How an antibody Fv meets a Roadblock/LAMTOR2 domain: substitutions at a mixed surface

The target is a Roadblock/LAMTOR2 domain-containing protein from Methanomicrobiales. The antibody covers a patch built from a C-terminal helix, a neighbouring strand, nearby loops and the chain's two ends. It mixes greasy side chains with acidic and basic ones, so a binder needs both packing and well-placed charge. All structures and outcomes here are computed by a prediction model; none has been tested in the laboratory.

Target sequence: MLKQILNKFLILHDVQAAIVIQENGEIIQSMKSGIMIKEELQEVIATIMLDSKKTAAQFGNASLSMVFVEFSDHFLILGPVMEEFYLVVIAKNTANIGQITYEMKKNQDAIVSLL
Starting antibody, heavy chain (HC) and light chain (LC): VH: QVQLQESGAELVRPGASVKLSCKASGYDIAGYEVNWVKQRPGQGLEWIGNIFALWGTTNYNQKFKDKATLTVDKSSNTAYIQLSSPTSEDSAVYYCTRNYRKIQYWGQGTTLTVSA VL: DIQLTQSPALMSASPGEKVTMTCSASSSDVILYWYQQKPRSSPKPWIYLASNLVSGVPARFSGSGSGTSYSLTISSMEAEDAATYYCQQLLERPHTFGGGTKLELK

Folding the sequences together gives this model.
């Protein structure tokens, strides 16, 4: 069932991967199309999320919502689905970010119910 | 251990706004979604909506979007549902719930009675 | 909205009888939960993800189904199983419930 929900991201224009990952770096489920992802992605995501949480803490009680990393030709979009679990979407920079983030929020509680 | 403790029974007059609480213990309420469910006497269950403070999102069943307001107070670890302009149709038991690792937790329910 | 239709609305069973009730969904492959509710009590989670028993639920209960058709089965009715059973889908908002099946002891 989690694969089917993640596939909803892969049918969006220029989305190349959707991944549910645990804070400790463990990949729970990955769906990919036409992209090679190195094993180090887990550690990179964990580092990004840790530093982003530290950044949010500088603003008092602010909670981390989403992290966007733009490359020259890709986006990495990370958002928490619940404590200890993150949803990661990788897309070309021509993708519709608004559509992607809408789908991330729309499917959040379905993903939570499956974890 | 995870628990959801709801506030006690309420009796209100029509039109008097009311706020029901759901206190979480054993976890940080802001990290998980809180769902609210309504059950009128002798009737079935209706999903009112949910709130996920981590994303700053609140989602309502269209039926309740002008009736219910969901909030979370992180400092007291408590979720709230506020009902505007209550009528007899709002007399019901209100439950708060949440999922964690496929385990669903329910509060004990709060009975709201709106006097005629 | 995804509609859940439970059937039958009301049924009776004698002790020892096999009981089967159904929940039909208007969309395929929903995330399905079942609840047991007794009078003056809160709903109790009973079966999660269509087929997995919640801790403490007697082994005589089982859940099955996929696509648009789901069922809850009691292999041998006991008096304490008399209750109303609800299904709920968590795939899409609103997270709709079925109308319930009231199971009475015959």
């Amino acid at each position: 069932m989690l694969k089917q929900i993640l596939n909803k991201f892969l049918i969006l224009h220029d989305v190349q991967a959707a991944i549910v990952i645990q804070e400790n770096g463990e990949i729970i489920q990955s769906m990919k199309s036409g992209i090679m992802i190195k094993e180090e992605l887990q550690e990179v995501i964990a580092t990004i999320m840790l530093d982003s949480k530290k950044t949010a803490a500088q603003f008092g009680n602010a909670s981390l919502s989403m992290v966007f990393v733009e490359f020259s030709d890709h986006f990495l979009i990370l958002g928490p689905v619940m404590e200890e679990f993150y949803l990661v979407v990788i897309a070309k920079n021509t993708a519709n970010i608004g559509q992607i983030t809408y789908e991330m929020k729309k499917n959040q509680d379905a993903i939570v119910s499956l974890l | 251990q995870v628990q959801l403790q709801e506030s006690g029974a309420e009796l209100v007059r029509p039109g008097a706004s009311v706020k029901l609480s759901c206190k979480a213990s054993g976890y940080d309420i802001a990290g998980y979604e809180v769902n609210w469910v309504k059950q009128r006497p002798g009737q079935g269950l209706e999903w009112i909506g949910n709130i996920f403070a981590l994303w700053g999102t609140t989602n309502y069943n269209q039926k309740f979007k002008d009736k219910a307001t969901l909030t979370v107070d992180k400092s007291s670890n408590t979720a709230y549902i506020q009902l505007s302009s209550p009528t007899s149709e709002d007399s019901a038991v209100y439950y708060c719930t949440r999922n964690y690792r496929k385990i669903q937790y329910w509060g004990q329910g709060t009975t709201l009675t709106v006097s005629a | 909205d995804i509609q859940l239709t439970q059937s039958p609305a009301l049924m009776s069973a004698s002790p020892g009888e096999k009981v089967t009730m159904t929940c039909s969904a208007s969309s395929s492959d929903v995330i399905l939960y079942w609840y047991q509710q007794k009078p003056r009590s809160s709903p109790k989670p009973w079966i999660y993800l269509a087929s997995n028993l919640v801790s403490g639920v007697p082994a005589r209960f089982s859940g099955s189904g996929s696509g648009t058709s789901y069922s809850l089965t009691i292999s041998s009715m006991e008096a304490e199983d008399a209750a109303t059973y609800y299904c709920q889908q968590l795939l899409e908002r609103p997270h709709t419930f079925g109308g319930g099946t009231k199971l009475e002891l015959k």

Numbering is sequential along each chain. In the starting model, HC W55 lies over target M66, G79, P80, M104, K105 and Q108, while HC Y100 and R101 meet M82 and F85. HC N50, LC R93 and LC H95 all engage D109. LC I31 packs against M1, A110 and L114. The starting antibody is the first current lead.

1. What happens when LC V30I/I31R/L90F changes three light-chain loop residues at once? Predicted binding is greatly reduced, and the current lead stays. I31 had packed on target M1, A110 and L114, L90 on S113, and V30 had only grazed M1. The model finds no reliable placement for the new side chains. Putting a charged arginine beside largely nonpolar neighbours may contribute, but the three effects cannot be separated.

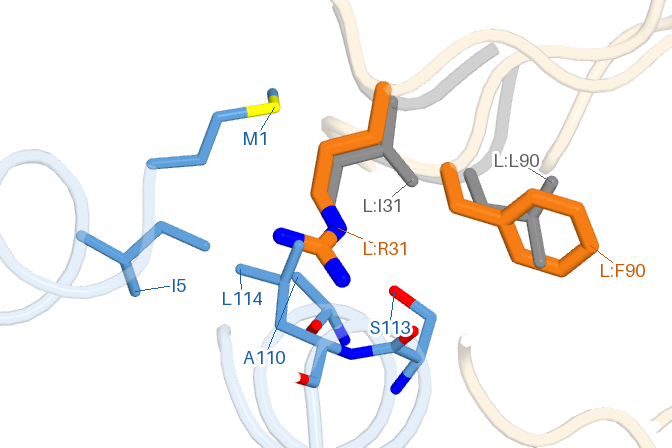
LC I31R and L90F laid onto the earlier design's pose near target M1, I5, A110, S113 and L114, with old side chains gray, new ones orange and target residues blue. Throughout, dashed lines are the polar contacts of just the one model drawn; the description keeps to bonds found in a majority of the models.

2. Can histidine stand in for two neighbours in CDR-H3, as in HC Y100H/R101H? The modelled interface deteriorates, so the lead is kept. Y100 had packed on target M82 and R101 on F85; neither histidine is placed confidently. Histidine's smaller ring probably covers less of M82 than tyrosine does, though the pair does not show which change matters more.

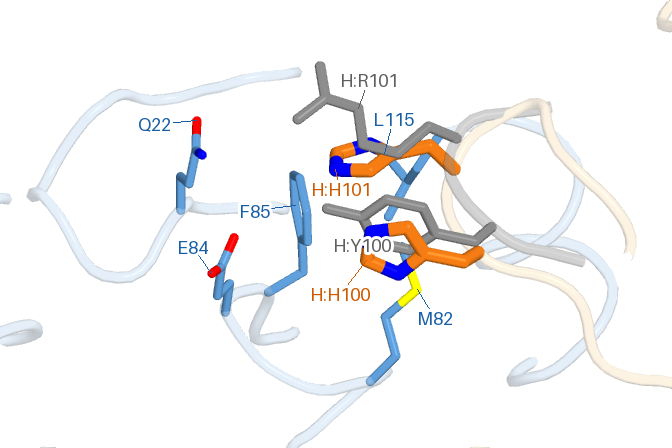
HC Y100H and R101H near target M82, E84, F85 and L115.

3. What does HC N99L do, trading a polar CDR-H3 side chain for a greasy one? It is computed to be favorable, and this mutant becomes the current lead. N99 merely brushed target V112, whereas L99 packs on S113. Leucine's nonpolar bulk plausibly suits this spot better than asparagine's polar amide. The gain comes despite lost contacts elsewhere: HC L54 with M82, HC W55 with Q108 and LC R93 with K106.

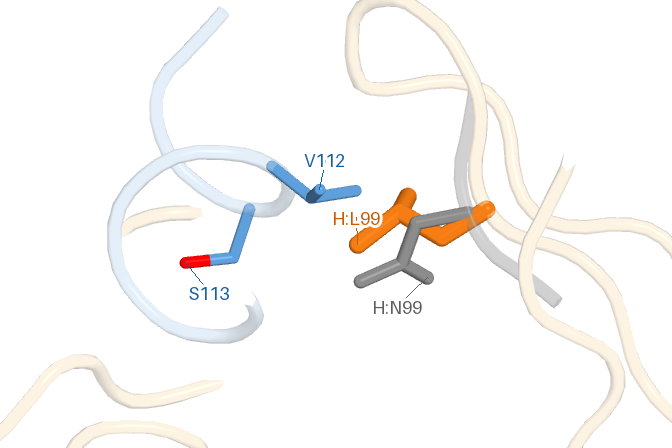
HC N99L near target V112 and S113.

4. Would a larger, hydroxyl-bearing side chain help in CDR-L3, as in LC L91Y? Computed binding goes down, and the lead does not change. L91 had lightly touched target I5, K8 and A110; Y91 packs on I5 and hydrogen-bonds to K8, while HC W55 also gains packing on Q108. These contacts look like improvements, so they do not explain the result.

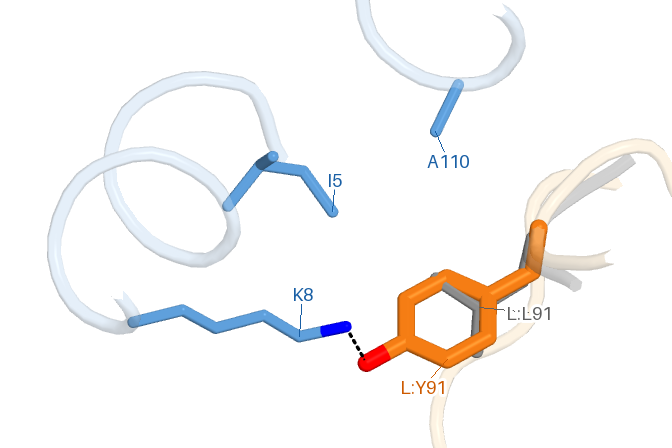
LC L91Y near target I5, K8 and A110.

5. How does the lead respond to HC R101Y/LC I31A, one substitution in each chain? Predicted binding is essentially unchanged, so the lead stays. Y101 keeps the packing on target F85 and adds L115, while A31 only skims M1, S113 and L114. Alanine's small size explains the thinner contact there. Gains and losses elsewhere are also mixed, and any opposing effects of the two substitutions remain hidden.

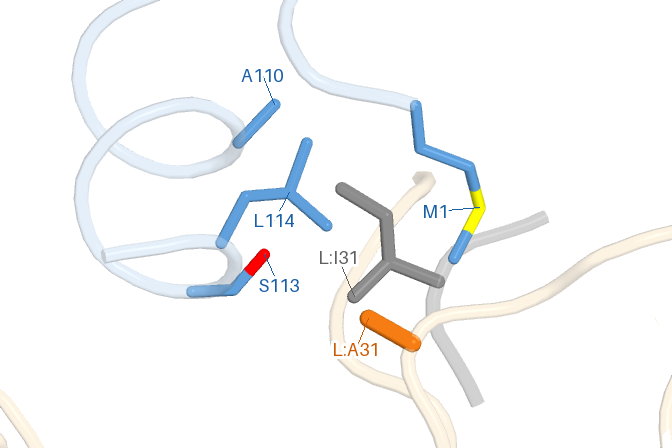
LC I31A near target M1, A110, S113 and L114.

6. What if the same LC I31A is paired with a swap of one basic residue for another, LC R93K? The modelled interface comes out about level with the lead, which is retained. A31 again makes only light contact. R93 had bonded to the backbone of target K105 and formed a salt bridge with D109; K93 keeps the salt bridge and bonds to the backbone of K106 instead. Conserved positive charge may explain why this contact survives.

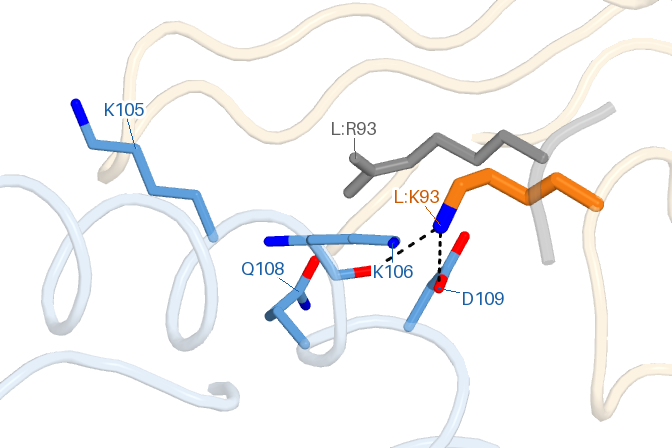
LC R93K near target K105, K106, Q108 and D109.

7. What follows from HC N50H/K102L together with LC I31K? This mutant is expected to hurt binding badly, and the lead remains. In the lead, N50 hydrogen-bonds to target D109, K102 packs on L115, and I31 packs on M1, A110 and L114. None of the replacements has a dependable pose. Lysine may be a poor match for the greasy pocket around position 31, but blame cannot be divided among the three.

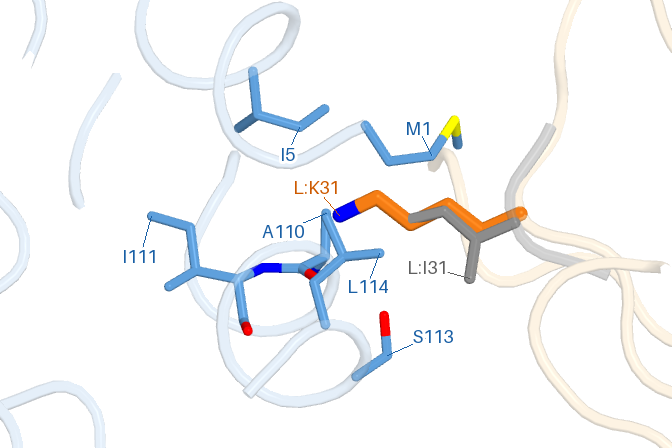
LC I31K laid onto the earlier design's pose near target M1, I5, A110, I111, S113 and L114.

8. If leucine sits at HC position 99, would an aromatic ring do as well there, as in L99F? Here the interface is predicted to be weaker, and L99 stays in the lead. L99 packs on target S113, while F99 only grazes V112. Y100 also loses M82 and E84, and R101 loses F85, although HC Y32 gains M82 and K102 gains L114. The bulkier ring may disturb its neighbours.

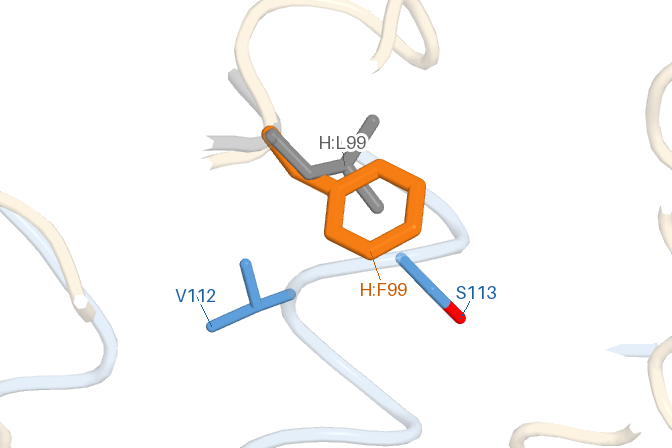
HC L99F near target V112 and S113.

9. What becomes of the interface with HC W55H/LC H95Y, which alters one aromatic residue in each chain? Computed binding drops sharply, leaving the lead in place. W55 packs on target M66, G79 and P80; H95 packs on and hydrogen-bonds to D109. Neither replacement is confidently placed. Histidine offers less surface than tryptophan, a possible factor, but the effects are not separable.

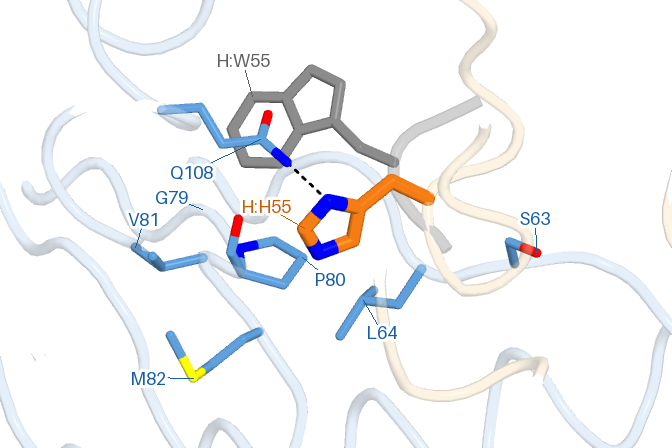
HC W55H near target G79, P80, V81, M82 and Q108.

10. How does the heavy chain fare with Y32S/N50F/Y100G? The triple mutant is computed to be strongly unfavorable, and the lead is unchanged. S32 barely reaches target M82 and E83, and F50 packs on D109 without N50's hydrogen bond. G100 loses Y100's packing on F85 and its hydrogen bond to E84, as expected when glycine has no side chain to offer. New contacts from L54 and W55 to S63 and S65 do not compensate, and no single change can be blamed.

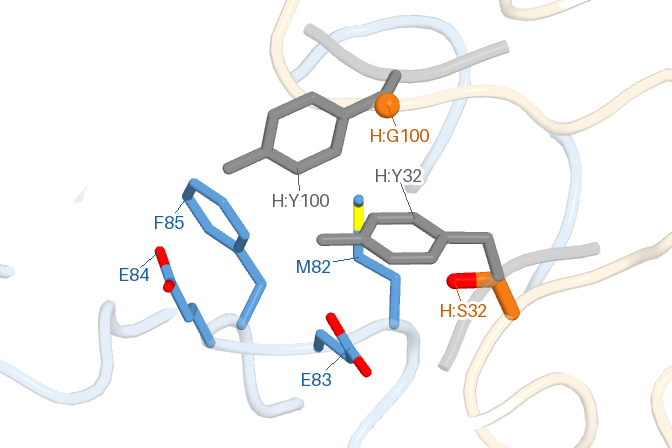
HC Y32S and Y100G near target M82, E83, E84 and F85.

11. Could a small acidic residue replace the broad ring at HC position 55, as in W55D? The modelled interface improves, and D55 enters the current lead. W55's packing on target M66, G79 and P80 disappears. In its place, D55 forms a salt bridge with K105 and a hydrogen bond to Q108. Opposite charges are a likely reason for the gain. L54 also regains M82, while Y100 loses its hydrogen bond to E84.

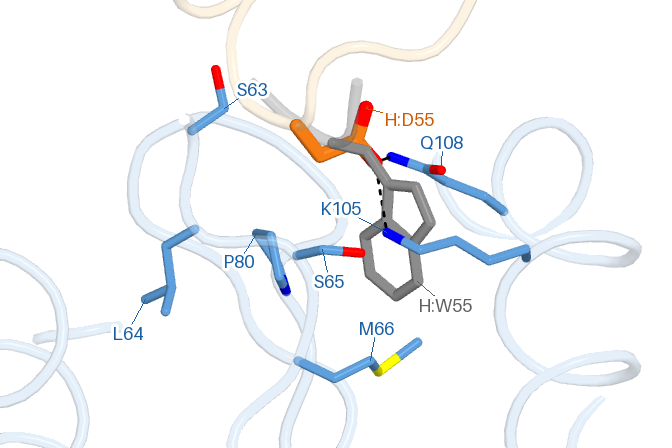
HC W55D near target M66, P80, K105 and Q108.

12. With D55 in place, what does LC R93K do on its own? Predicted binding is greatly reduced, so R93 stays. K93 still bonds to the backbone of target K105 and keeps the salt bridge with D109. The losses lie elsewhere: D55 to Q108, LC H95 to D109, and HC L54 to M82. Those may contribute, but the contacts at position 93 itself do not account for so large a drop.

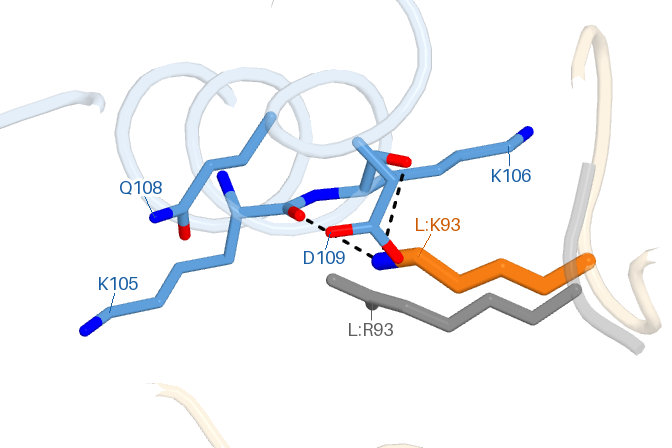
LC R93K near target K105, K106, Q108 and D109.

13. What if HC D55W restores the tryptophan while LC R93T removes a charge? This pair is expected to hurt severely, and the lead keeps both D55 and R93. W55 recovers broad packing, including target M66, P80, M104 and K105. T93, however, only brushes D109; being uncharged, it cannot form R93's salt bridge. That loss is a plausible cause, though the pairing leaves it unproven.

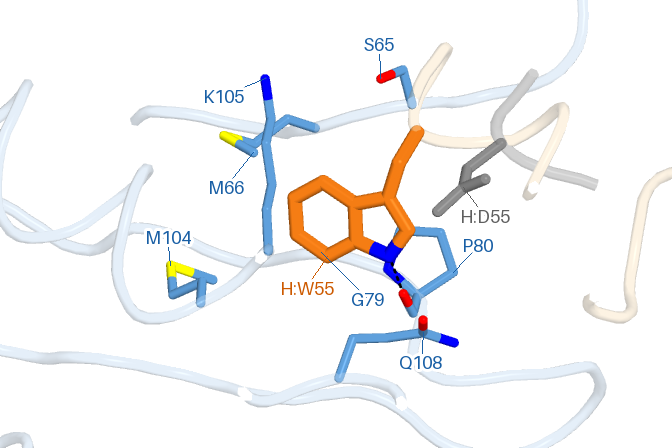
HC D55W near target M66, G79, P80, M104, K105 and Q108.

14. And if HC D55W comes instead with G31K/Y32H in CDR-H1? The triple mutant is predicted to bind better and becomes the current lead. W55 again spreads over target M66, G79, P80, M104, K105 and Q108. K31 keeps its backbone bond to E83 and adds packing there, and H32 hydrogen-bonds to E83. Lysine's positive charge suits that acidic neighbour, but the gain belongs to the set, not to any one member.

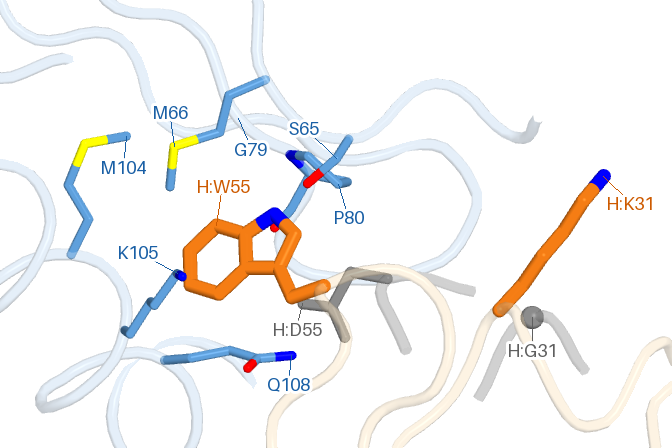
HC D55W and G31K near target M66, G79, P80, M104, K105 and Q108.

15. Does the exact shape of a greasy side chain matter at LC position 31, where I31L swaps one isomer for another? Computed binding goes down, and I31 is retained. L31 packs on target M1, A110 and L114, at least matching isoleucine locally. Across the interface, though, K31 and H32 lose hydrogen bonds to E83, and F52 loses P80. These distant losses may matter, but why the swap would cause them is unclear.

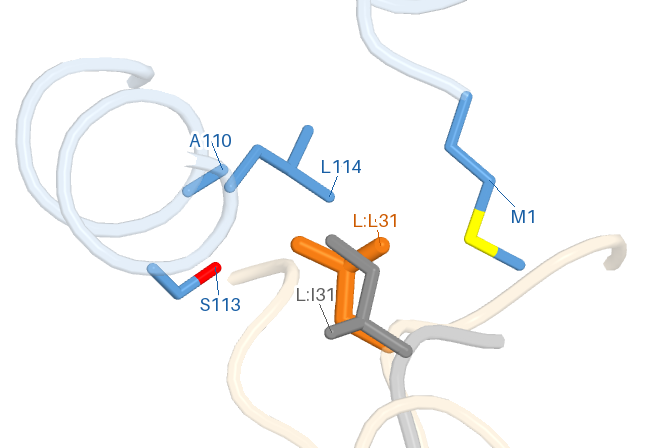
LC I31L near target M1, A110, S113 and L114.

16. HC E33 sits close to target D109, with like charge facing like. What does E33R/L54V do? Overall, predicted binding hardly moves, so the lead stands. R33 forms a salt bridge with D109 and hydrogen bonds to Q108 and the backbone of V81, as its positive charge and polarity allow. V54 shifts from P80 to S63 and S65. Meanwhile W55 loses M104, and Y100 loses E83 and F85, which may offset the gains.

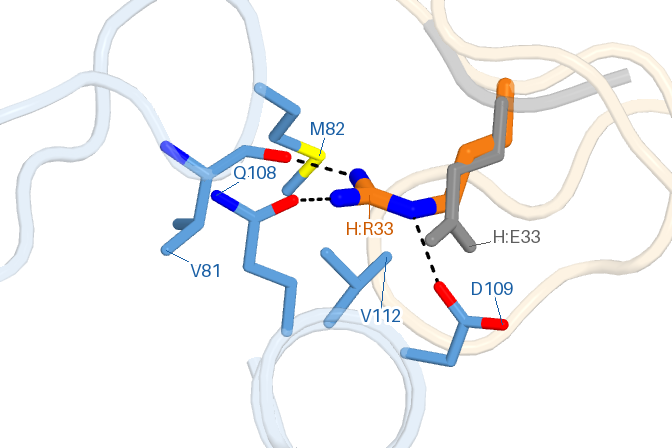
HC E33R near target V81, Q108, D109 and V112.

17. Can HC K102 give way to a large aromatic ring, as in K102W? The modelled interface deteriorates sharply, and K102 stays. Both residues pack on target L115, so the local contact looks preserved. Elsewhere F52 loses P80, W55 loses M104 and T57 loses K105. Tryptophan's bulk may force some of this rearrangement, but the contacts do not fully explain the size of the drop.

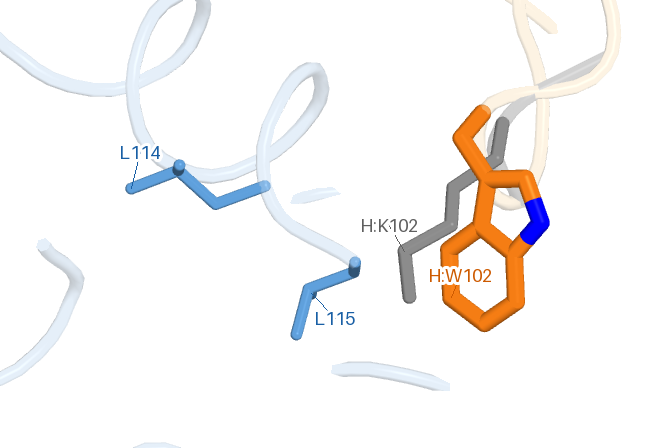
HC K102W near target L114 and L115.

18. What if HC E33F, which removes the negative charge, is joined by LC R93K? Together they are computed to be favorable, and the mutant becomes the current lead. F33 packs on target Q108, D109 and V112, while K93 keeps the salt bridge with D109 and bonds to the backbone of K106. Relief of the like-charge clash may help, although E33R/L54V also removed it without a net gain. The pair does not reveal which substitution counts more.

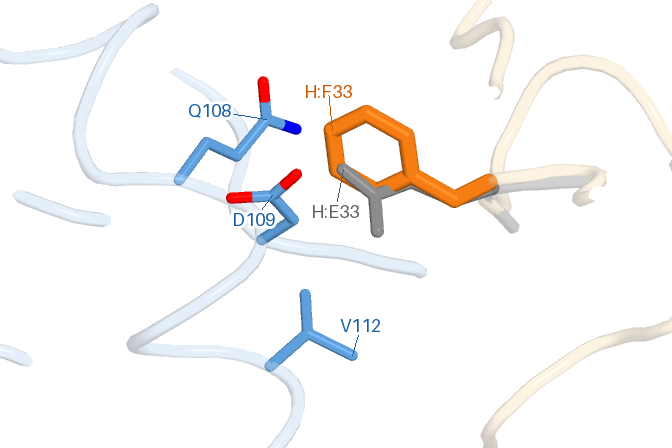
HC E33F near target Q108, D109 and V112.

The last lead is the best design overall, with a large predicted improvement over the starting antibody. It carries HC G31K, Y32H, E33F and N99L, plus LC R93K; W55 is back to its original identity.

Final antibody, heavy chain and light chain: VH: QVQLQESGAELVRPGASVKLSCKASGYDIAKHFVNWVKQRPGQGLEWIGNIFALWGTTNYNQKFKDKATLTVDKSSNTAYIQLSSPTSEDSAVYYCTRLYRKIQYWGQGTTLTVSA VL: DIQLTQSPALMSASPGEKVTMTCSASSSDVILYWYQQKPRSSPKPWIYLASNLVSGVPARFSGSGSGTSYSLTISSMEAEDAATYYCQQLLEKPHTFGGGTKLELK

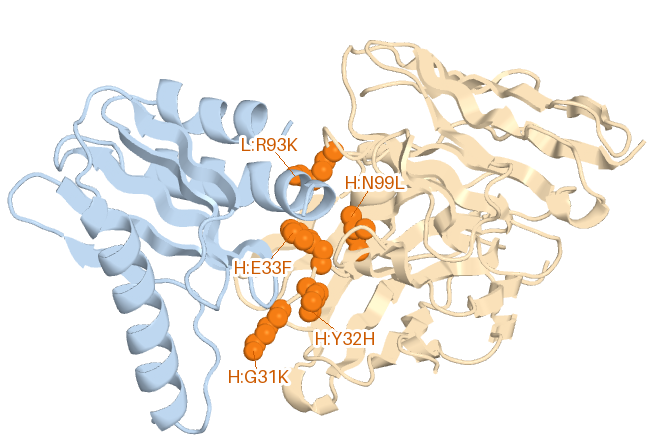
The whole final complex, with the target pale blue, the binder pale orange and the side chains that differ from the start shown as orange spheres.

What, then, does this target want from a binder? Around the strand and adjoining loops, the predictions favor broad packing from HC F52 and W55. Aspartate at 55 can also work by pairing with K105, so that position depends on its surroundings. HC K31 and H32 suit acidic E83, though they were only tried together.

At HC 99, a medium-sized greasy side chain is favored: leucine beats both asparagine and phenylalanine. HC Y100 is best kept, since both mutants that changed it fared worse, albeit alongside other substitutions. HC K102 is also worth keeping, and tryptophan there is clearly disfavored.

D109 is the polar anchor. The predictions favor keeping HC N50 and LC H95 beside it, with a positively charged residue at LC 93. Lysine and arginine are not freely interchangeable there, because lysine's outcome changes with its partners. At HC 33, phenylalanine appears in the best design, but its separate effect is unknown.

For LC 31, isoleucine remains the safest choice: leucine is worse, alanine appears only in neutral pairs, and arginine and lysine only in combinations that fail badly in the model. The broader caution is to avoid judging a substitution by its local contacts alone. LC L91Y gains contacts and HC K102W preserves its own, yet both are predicted to weaken binding.